A binder for this site had to cover hydrophobic side chains on strands and a loop while accommodating both acidic and basic residues around them. The target was a DUF6504 domain-containing protein from Propionibacteriales, and the binder a 122-residue nanobody (VHH). All structures and outcomes were computational predictions, and nothing was measured in the laboratory.

Target sequence: MRRYDEPIEVRSERLDTPSGDDVGPAQFVWRRRLWKVLEVENRWFETADWWTRPGDDLLAEAEVWRVVAMAGRSSLPGVYDLAHTTTATGEPDWRLRAVLD

Starting nanobody sequence: QVQLQESGGGLVQPGGSLRLSCAASGFTVGNYLMSWVRQAPGEGREWVSAISRGRGKTYYADSVKGRFTIARDNVKNTLYLLMDSLKSDDTAVYYCARGDVSKNPVYGNAIWGQGTQVTVSS

Here is the predicted structure of the unmutated complex.
């Protein structure tokens, strides 16, 4: 596993997840390549890191999606953790958090 | 030592069938996302199929969907590719691969076998 904190652009669609149908990441752009999500392996919530921002700005939970994805027919599938939070202005913020084995 | 060893290739007529095997040592295949990849003469490598770790959900390239079946036997620590309705386009060297994309998200530190030749002669 390698840890990252890189912004990504996500296109969401209705997906079959372990906890049922939900809207989630179907494709994402990372390092100028398009990844297609083949499977959602898991989905969970983490408390946002409010400790580094004491004061009035309490963050919502980060939503983490563990997905199987690949960057095209000439690549191998891999496992990726995609983290979703909402900015203070209410806009979605997606980050690639980890690349697993 | 981590190793992959493919076998089961050969010469077959169009419409025929083959079963490829990939014996793994040094790791448990069920703990990794495992793939079959092929390379035809004069072409780049083409991903064919994968089986996910744990639950074992299967994935196929459009070119082989409905004709090929990937399977895994965790007791024998072996990955299979069952190939039906073979066509001349399927002629290639077939490799099994354990991806490790953590350093290079395309073909990073993948572990490959030496491959097995499949030839579909018209």
């Amino acid at each position: 596993m390698r840890r990252y904190d890189e912004p990504i652009e996500v296109r969401s669609e209705r997906l079959d997840t372990p906890s049922g149908d939900d809207v989630g990441p179907a494709q994402f752009v990372w390092r100028r390549r398009l990844w297609k999500v083949l499977e959602v392996e898991n989905r969970w919530f983490e408390t946002a890191d409010w400790w580094t921002r004491p004061g009035d700005d309490l963050l919502a939970e980060a939503e983490v999606w563990r997905v199987v994805a690949m960057a095209g027919r000439s690549s191998l599938p891999g496992v990726y953790d995609l983290a979703h939070t909402t900015t203070a202005t209410g806009e979605p913020d997606w980050r690639l958090r980890a690349v697993l084995d | 030592q981590v190793q992959l060893q493919e076998s089961g290739g050969g010469l077959v007529q169009p419409g025929g069938s083959l079963r490829l095997s990939c014996a793994a040592s040094g790791f448990t295949v069920g703990n990794y996302l495992m793939s079959w990849v092929r390379q035809a003469p004069g072409e780049g490598r083409e991903w064919v199929s994968a089986i996910s770790r744990g639950r074992g959900k299967t994935y196929y390239a459009d070119s082989v969907k409905g004709r090929f079946t990937i399977a895994r036997d965790n007791v024998k620590n072996t990955l299979y590719l069952l190939m039906d309705s073979l066509k001349s386009d399927d002629t290639a060297v077939y490799y099994c691969a354990r991806g490790d994309v953590s350093k290079n998200p395309v073909y990073g530190n993948a572990i490959w076998g030496q491959g097995t030749q499949v030839t579909v002669s018209s």

Numbering ran sequentially along each chain and followed no antibody scheme. In the starting model, binder Leu33 (CDR1) and Trp47 (framework) met around target Pro77, CDR2 faced target Glu39 and Glu41, and CDR3 reached target Trp30 and the Ser74 to Leu76 loop. Each trial made one substitution in the reference, the best design up to that point, which was initially the starting nanobody.

In trial 1, P105F was flagged for a predicted loss of affinity. Binder Pro105, in CDR3, had rested against target Trp30 and Trp35, whereas the phenylalanine variant could not be placed reliably. An aromatic ring might seem a natural partner for tryptophans, but this one may have been too large for the space.

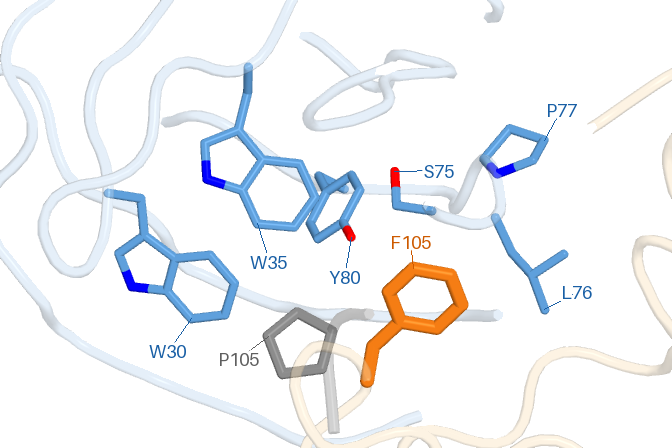
P105F beside target Trp30, Trp35 and Tyr80, with the old side chain in gray, the new one in orange and target residues in blue. Here and below, any dashes link polar atoms that lie close in one sampled model; some don't hold up in repeat predictions, and the text doesn't count them.

Once S102M was made in trial 2, the modelled interaction was undermined. Binder Ser102, in CDR3, had only grazed target Arg2, and the variant gave no dependable binding geometry. So slight an original contact did not explain the loss.

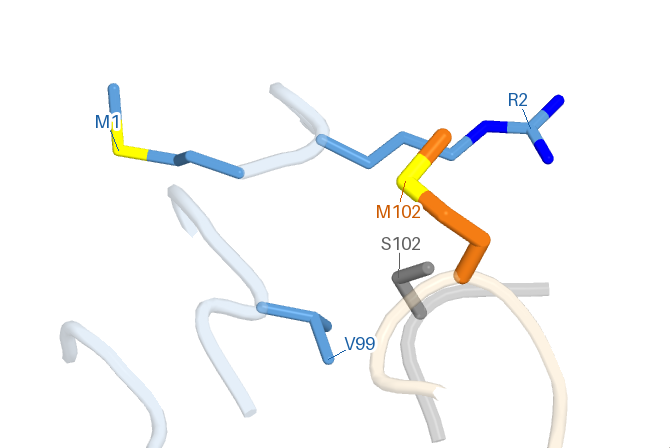
S102M with target Met1, Arg2 and Val99.

The L33R variant of trial 3, modelled with the target, appeared to be a far weaker binder. Binder Leu33 had lain against target Val68 and Pro77, and with arginine the arrangement of the complex became uncertain. This nonpolar patch probably offered little compensation for stripping water from a charged group.

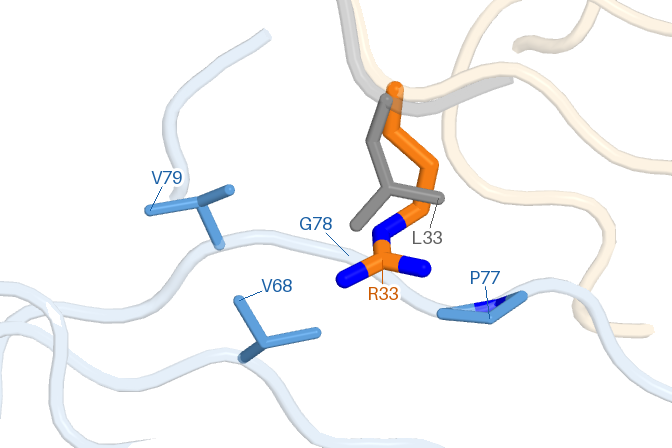
L33R, with the variant laid onto the earlier design's pose, beside target Val68, Pro77, Gly78 and Val79.

For D100Y, in trial 4, the prediction was a large loss of affinity. Binder Asp100, in CDR3, had made only marginal contact with target Asp101, and the variant had no reliable placement. Removing an acid near another acid might have been expected to help, but any such benefit was apparently outweighed.

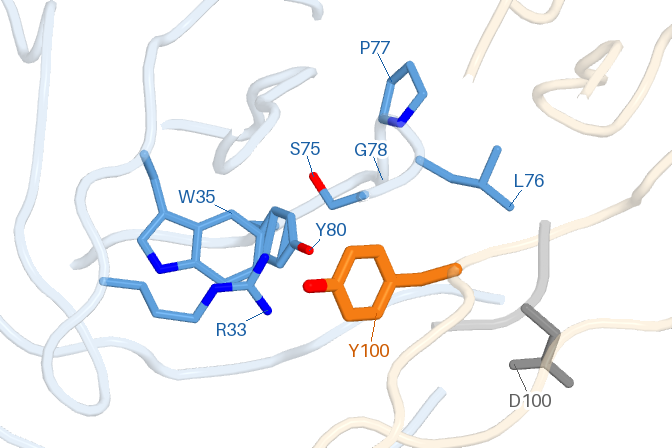
D100Y with target Arg33, Trp35, Leu76 and Tyr80 among its neighbours.

With D100H in place in trial 5, the computed interaction was severely weakened. The glancing approach of binder Asp100 to target Asp101 again gave way to an ill-defined complex. The results for both rings suggested that this position lacked room for them, or that aspartate helped to shape CDR3.

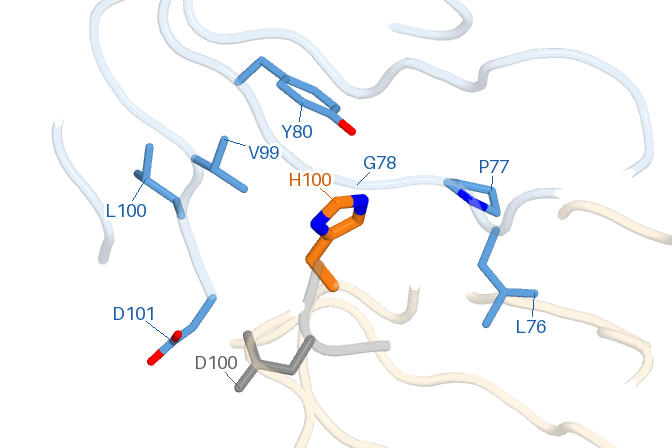
D100H near target Leu76 to Gly78, Tyr80 and Val99 to Asp101.

Modelled in trial 6, the V106Q variant seemed no different as a binder and was not retained. Binder Val106, in CDR3, had brushed target Arg33, while glutamine lay against target Ser75, and binder Val101 gained contact with target Tyr80. The position thus accepted a longer, neutral polar side chain without evident benefit.

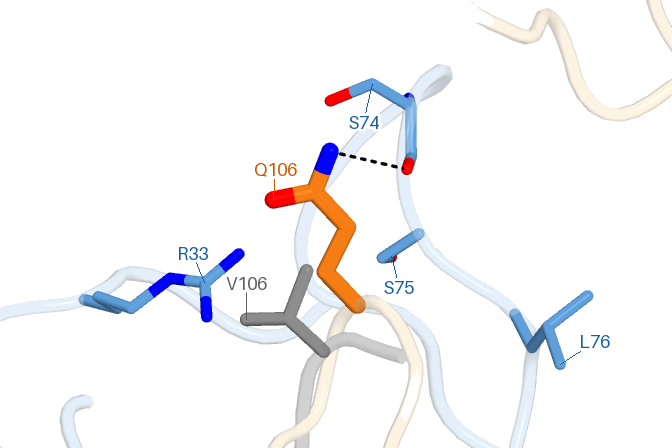
V106Q with target Arg33, Ser74, Ser75 and Leu76.

K57R, in trial 7, was predicted to leave affinity about the same, and the reference stood. Binder Lys57, in CDR2, had contacted target Glu39; arginine kept that contact and added a salt bridge. Binder Leu33 and Tyr59 gained contacts with target Gly78 and Val68, respectively, but binder Arg53 left target Val79, so the changes may have offset one another.

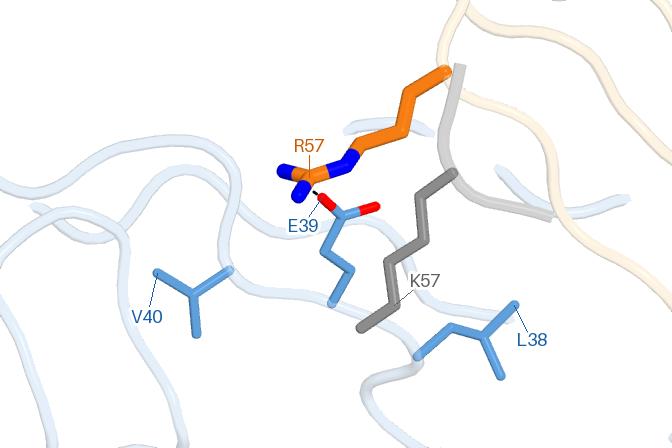
K57R with target Leu38, Glu39 and Val40.

Once S35W was introduced in trial 8, the predicted interaction was greatly undermined. Binder Ser35, at the end of CDR1, had lightly touched target Leu76 and Pro77, and no trustworthy pose emerged with tryptophan. Although those neighbours were hydrophobic, the indole was probably too bulky to fit beside them.

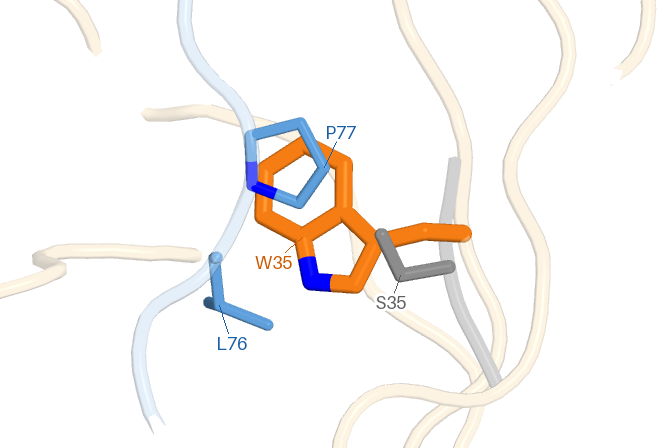
S35W with target Leu76 and Pro77.

The Y107H variant of trial 9 bound about as well as the reference in the model and was set aside. Binder Tyr107, in CDR3, had covered target Ser74, Ser75 and Leu76. Histidine held no persistent contact, although binder Val101 now met target Val99. The tyrosine packing therefore seemed dispensable, or replaceable by contact elsewhere.

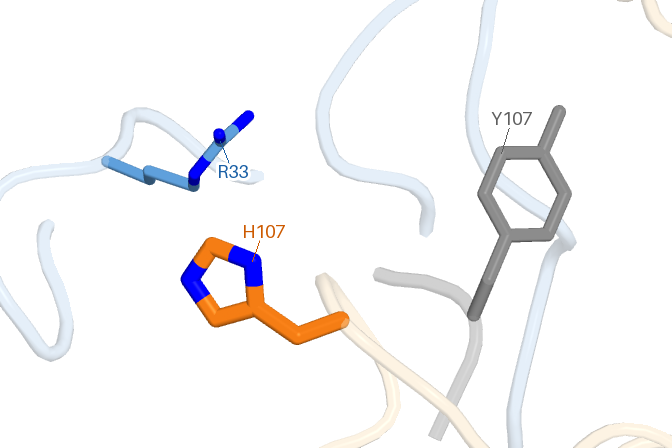
Y107H near target Arg33, with the old binder laid onto the new pose.

In trial 10, Y59E was flagged for a large predicted drop in affinity. Binder Tyr59, in CDR2, had packed against target Leu38 and Glu39 and hydrogen-bonded to the latter. The variant could not be positioned with confidence. Glutamate plausibly both removed the aromatic surface and brought a negative charge toward the target's acid.

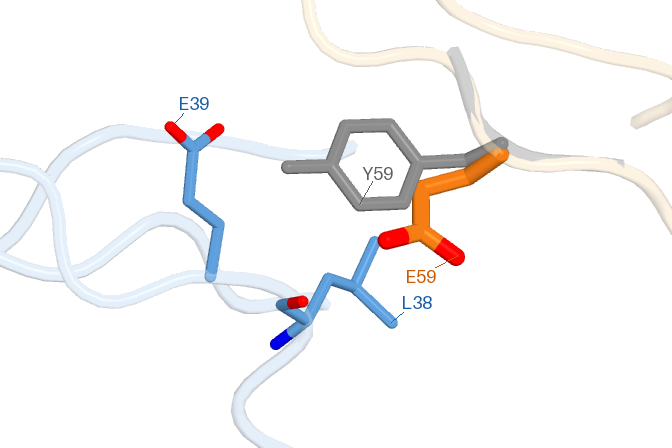
Y59E, with the variant laid onto the earlier design's pose, beside target Leu38 and Glu39.

Once V106E was made in trial 11, the modelled interaction was strengthened, and this variant became the reference. Where binder Val106 had only skimmed target Arg33, glutamate lay along target Arg31, formed a salt bridge with it and made a backbone hydrogen bond to target Arg33. Since the similarly sized glutamine had not helped, a negative charge near these arginines was a plausible cause in this background.

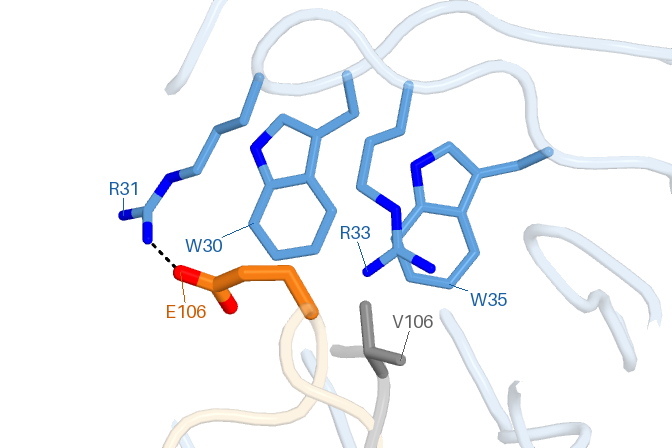
V106E with target Trp30, Arg31, Arg33 and Trp35, the old binder being laid onto the new pose.

The G99V variant, modelled in trial 12, appeared to be a stronger binder and was carried forward together with V106E. Binder Gly99, in CDR3, had lacked any consistent contact, whereas valine packed against target Leu76. Binder Arg98 gained a salt bridge to target Asp101 and binder Tyr32 settled against the same residue, while binder Tyr59 lost its packing on target Glu39. Valine may have both buried nonpolar surface and stiffened the base of the loop.

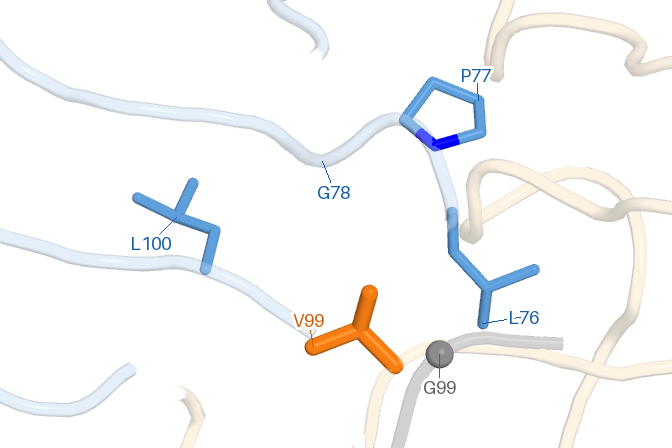
G99V with target Leu76, Pro77, Gly78 and Leu100.

For P105V, in trial 13, essentially no change in affinity was predicted, and proline was kept. In the current reference, binder Pro105 lay only loosely against target Arg2, Tyr4 and Trp30. Valine contacted target Trp30 and Val99, and binder Tyr59 regained its packing on target Glu39. A compact nonpolar residue seemed sufficient here, although the less favorable phenylalanine had been tested in a different background.

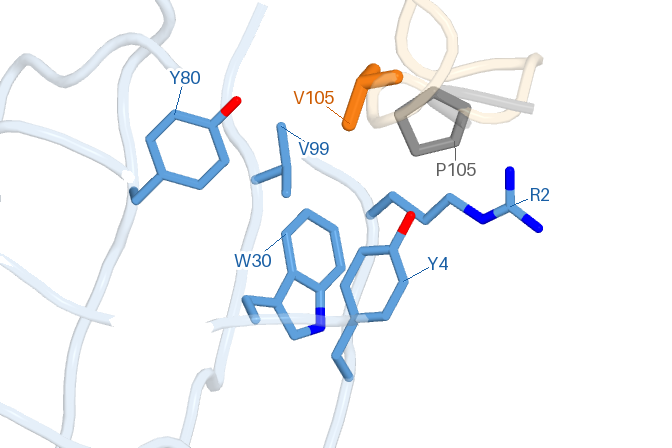
P105V with target Arg2, Tyr4, Trp30, Tyr80 and Val99.

After E106D in trial 14, the computed interaction was preserved, leaving the reference unchanged. Like binder Glu106, aspartate rested against target Arg31 and paired with its charge, and it also made a backbone hydrogen bond to target Arg33. The shorter acid could evidently reach the same partner.

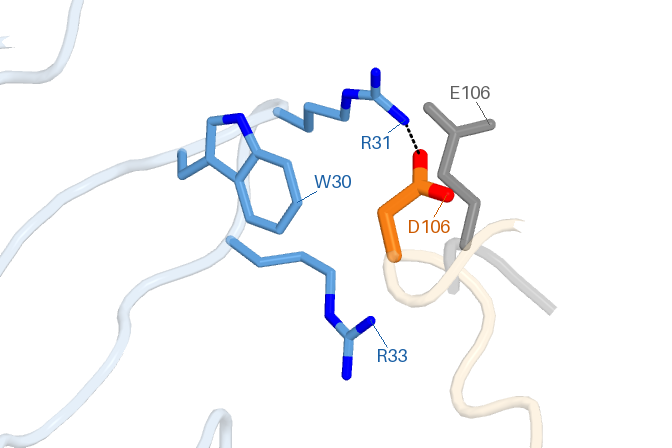
E106D with target Trp30, Arg31 and Arg33.

In trial 15, the S52N variant seemed to bind more strongly in the modelled complex and became the reference, retaining V106E and G99V. Binder Ser52, in CDR2, had scarcely reached target Glu39, whereas asparagine hydrogen-bonded to target Glu41. Binder Arg53 also gained packing against target Val79, and binder Tyr59 against target Glu39 and Val68. The longer amide side chain may have seated CDR2 more closely by donating a hydrogen bond to the acidic strand.

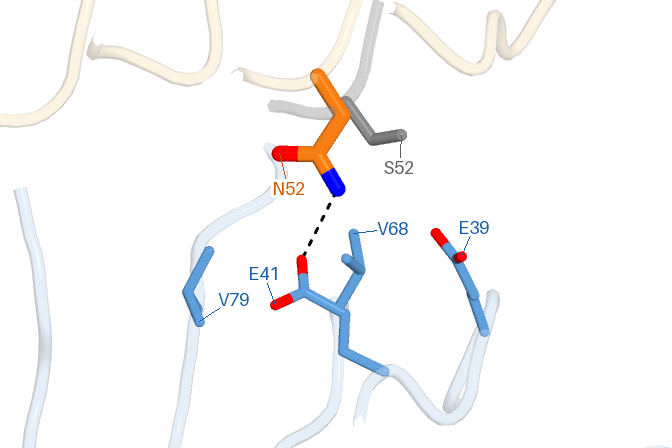
S52N with target Glu39, Glu41, Val68 and Val79.

The reversion E106V, in trial 16, was predicted to be roughly neutral for affinity, and glutamate stayed. The salt bridge to target Arg31 was replaced by packing against target Trp30 and Arg31 and a backbone hydrogen bond to target Arg33. Binder Lys103 lost its backbone hydrogen bond to target Arg2. The earlier advantage of the acid thus seemed to depend on context, perhaps mattering less once binder Val99 and Asn52 were present.

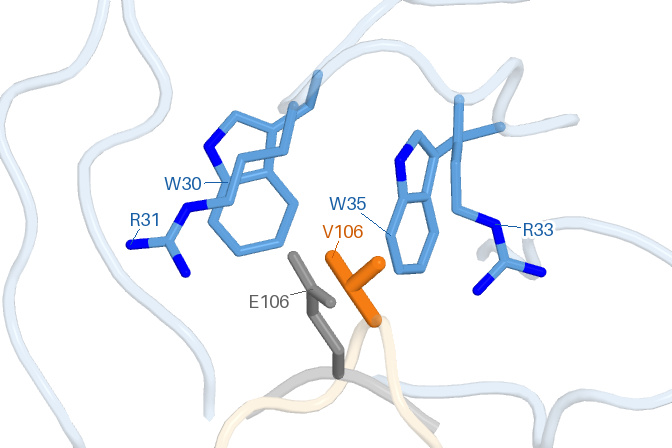
E106V with target Trp30, Arg31, Arg33 and Trp35.

With L33I made in trial 17, the modelled interaction remained much as in the reference, which was kept. Isoleucine preserved the contacts of binder Leu33 with target Val68 and Pro77 and extended them to Gly78 and Val79. Binder Arg53 no longer lay near the like charge of target Arg66, but binder Lys103 and Pro105 lost their respective contacts with target Arg2 and Trp30. Either aliphatic isomer appeared to suit this patch.

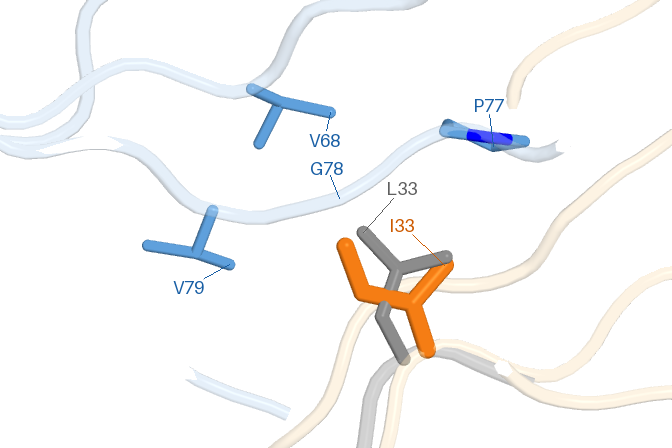
L33I with target Val68, Pro77, Gly78 and Val79.

The E106D variant, modelled again in trial 18 with binder Asn52 now present, seemed no different as a binder and was not adopted. This time the salt bridge to target Arg31 disappeared, and aspartate found no lasting partner. Binder Glu46 paired with target Arg73, binder Asp100 drew away from target Asp101, and binder Pro105 left target Trp30. The result again suggested that the Arg31 bridge was dispensable in this background.

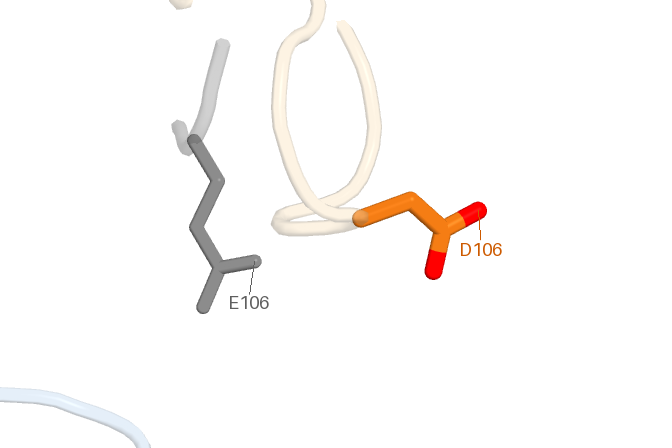
E106D, with the old binder laid onto the new pose and no target residue close enough to be drawn.

In trial 19, Y32H brought no appreciable change in predicted affinity, so tyrosine was retained. Binder Tyr32, in CDR1, had leaned on target Asp101; histidine did likewise and added a hydrogen bond to that residue's backbone. The close approach of binder Asp100 to the same target acid also disappeared. Neither apparently favorable change translated into a gain.

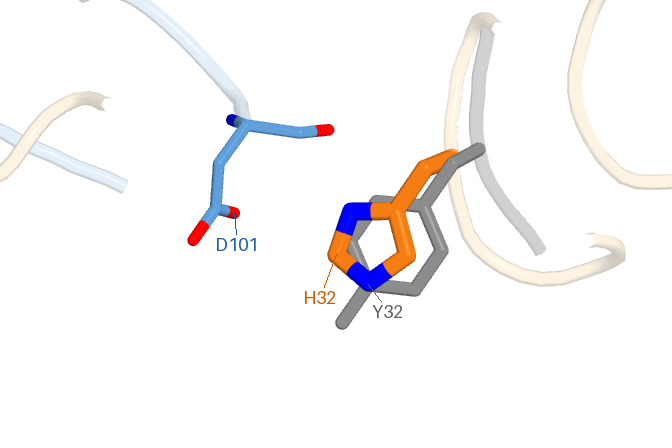
Y32H with target Asp101.

The best design overall was the reference established in trial 15, which carried S52N, G99V and V106E. It was predicted to bind far better than the starting nanobody, although confidence in its modelled interface was only moderate.

Final nanobody sequence: QVQLQESGGGLVQPGGSLRLSCAASGFTVGNYLMSWVRQAPGEGREWVSAINRGRGKTYYADSVKGRFTIARDNVKNTLYLLMDSLKSDDTAVYYCARVDVSKNPEYGNAIWGQGTQVTVSS

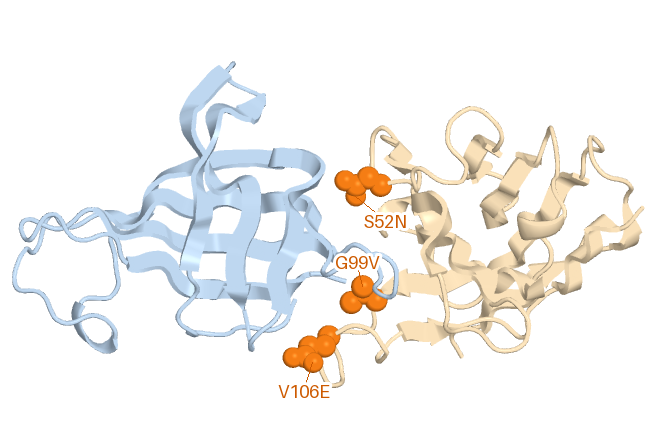
The whole final complex, with the target in pale blue, the binder in pale orange and the side chains changed by S52N, G99V and V106E as orange spheres.

Taken together, the predictions favored a binder that covered the target's Val68, Leu76 and Pro77 with modest aliphatic side chains: leucine or isoleucine at binder position 33 and valine at 99. Binder Trp47 also lay on target Met70 and Pro77, but was never varied. Toward target Glu39 and Glu41, they favored hydrogen-bond donors in CDR2, namely Asn52 and the aromatic Tyr59, with either lysine or arginine at 57. Salt bridges from binder Arg53 to target Glu41 and from binder Arg98 to target Asp101 were present, though their contributions were not tested.

The demands on the later part of CDR3 were looser. Glutamate at binder position 106, facing target Arg31, helped initially but was later interchangeable with aspartate or valine; position 105 accepted proline or valine, and 107 tyrosine or histidine. The predictions argued against arginine at binder position 33, an acid at 59, and bulkier replacements at 35, 100, 102 and 105, even where the original residue hardly met the target. They favored compact nonpolar packing bordered by well-placed polar partners, and an added contact alone was no assurance of stronger predicted binding.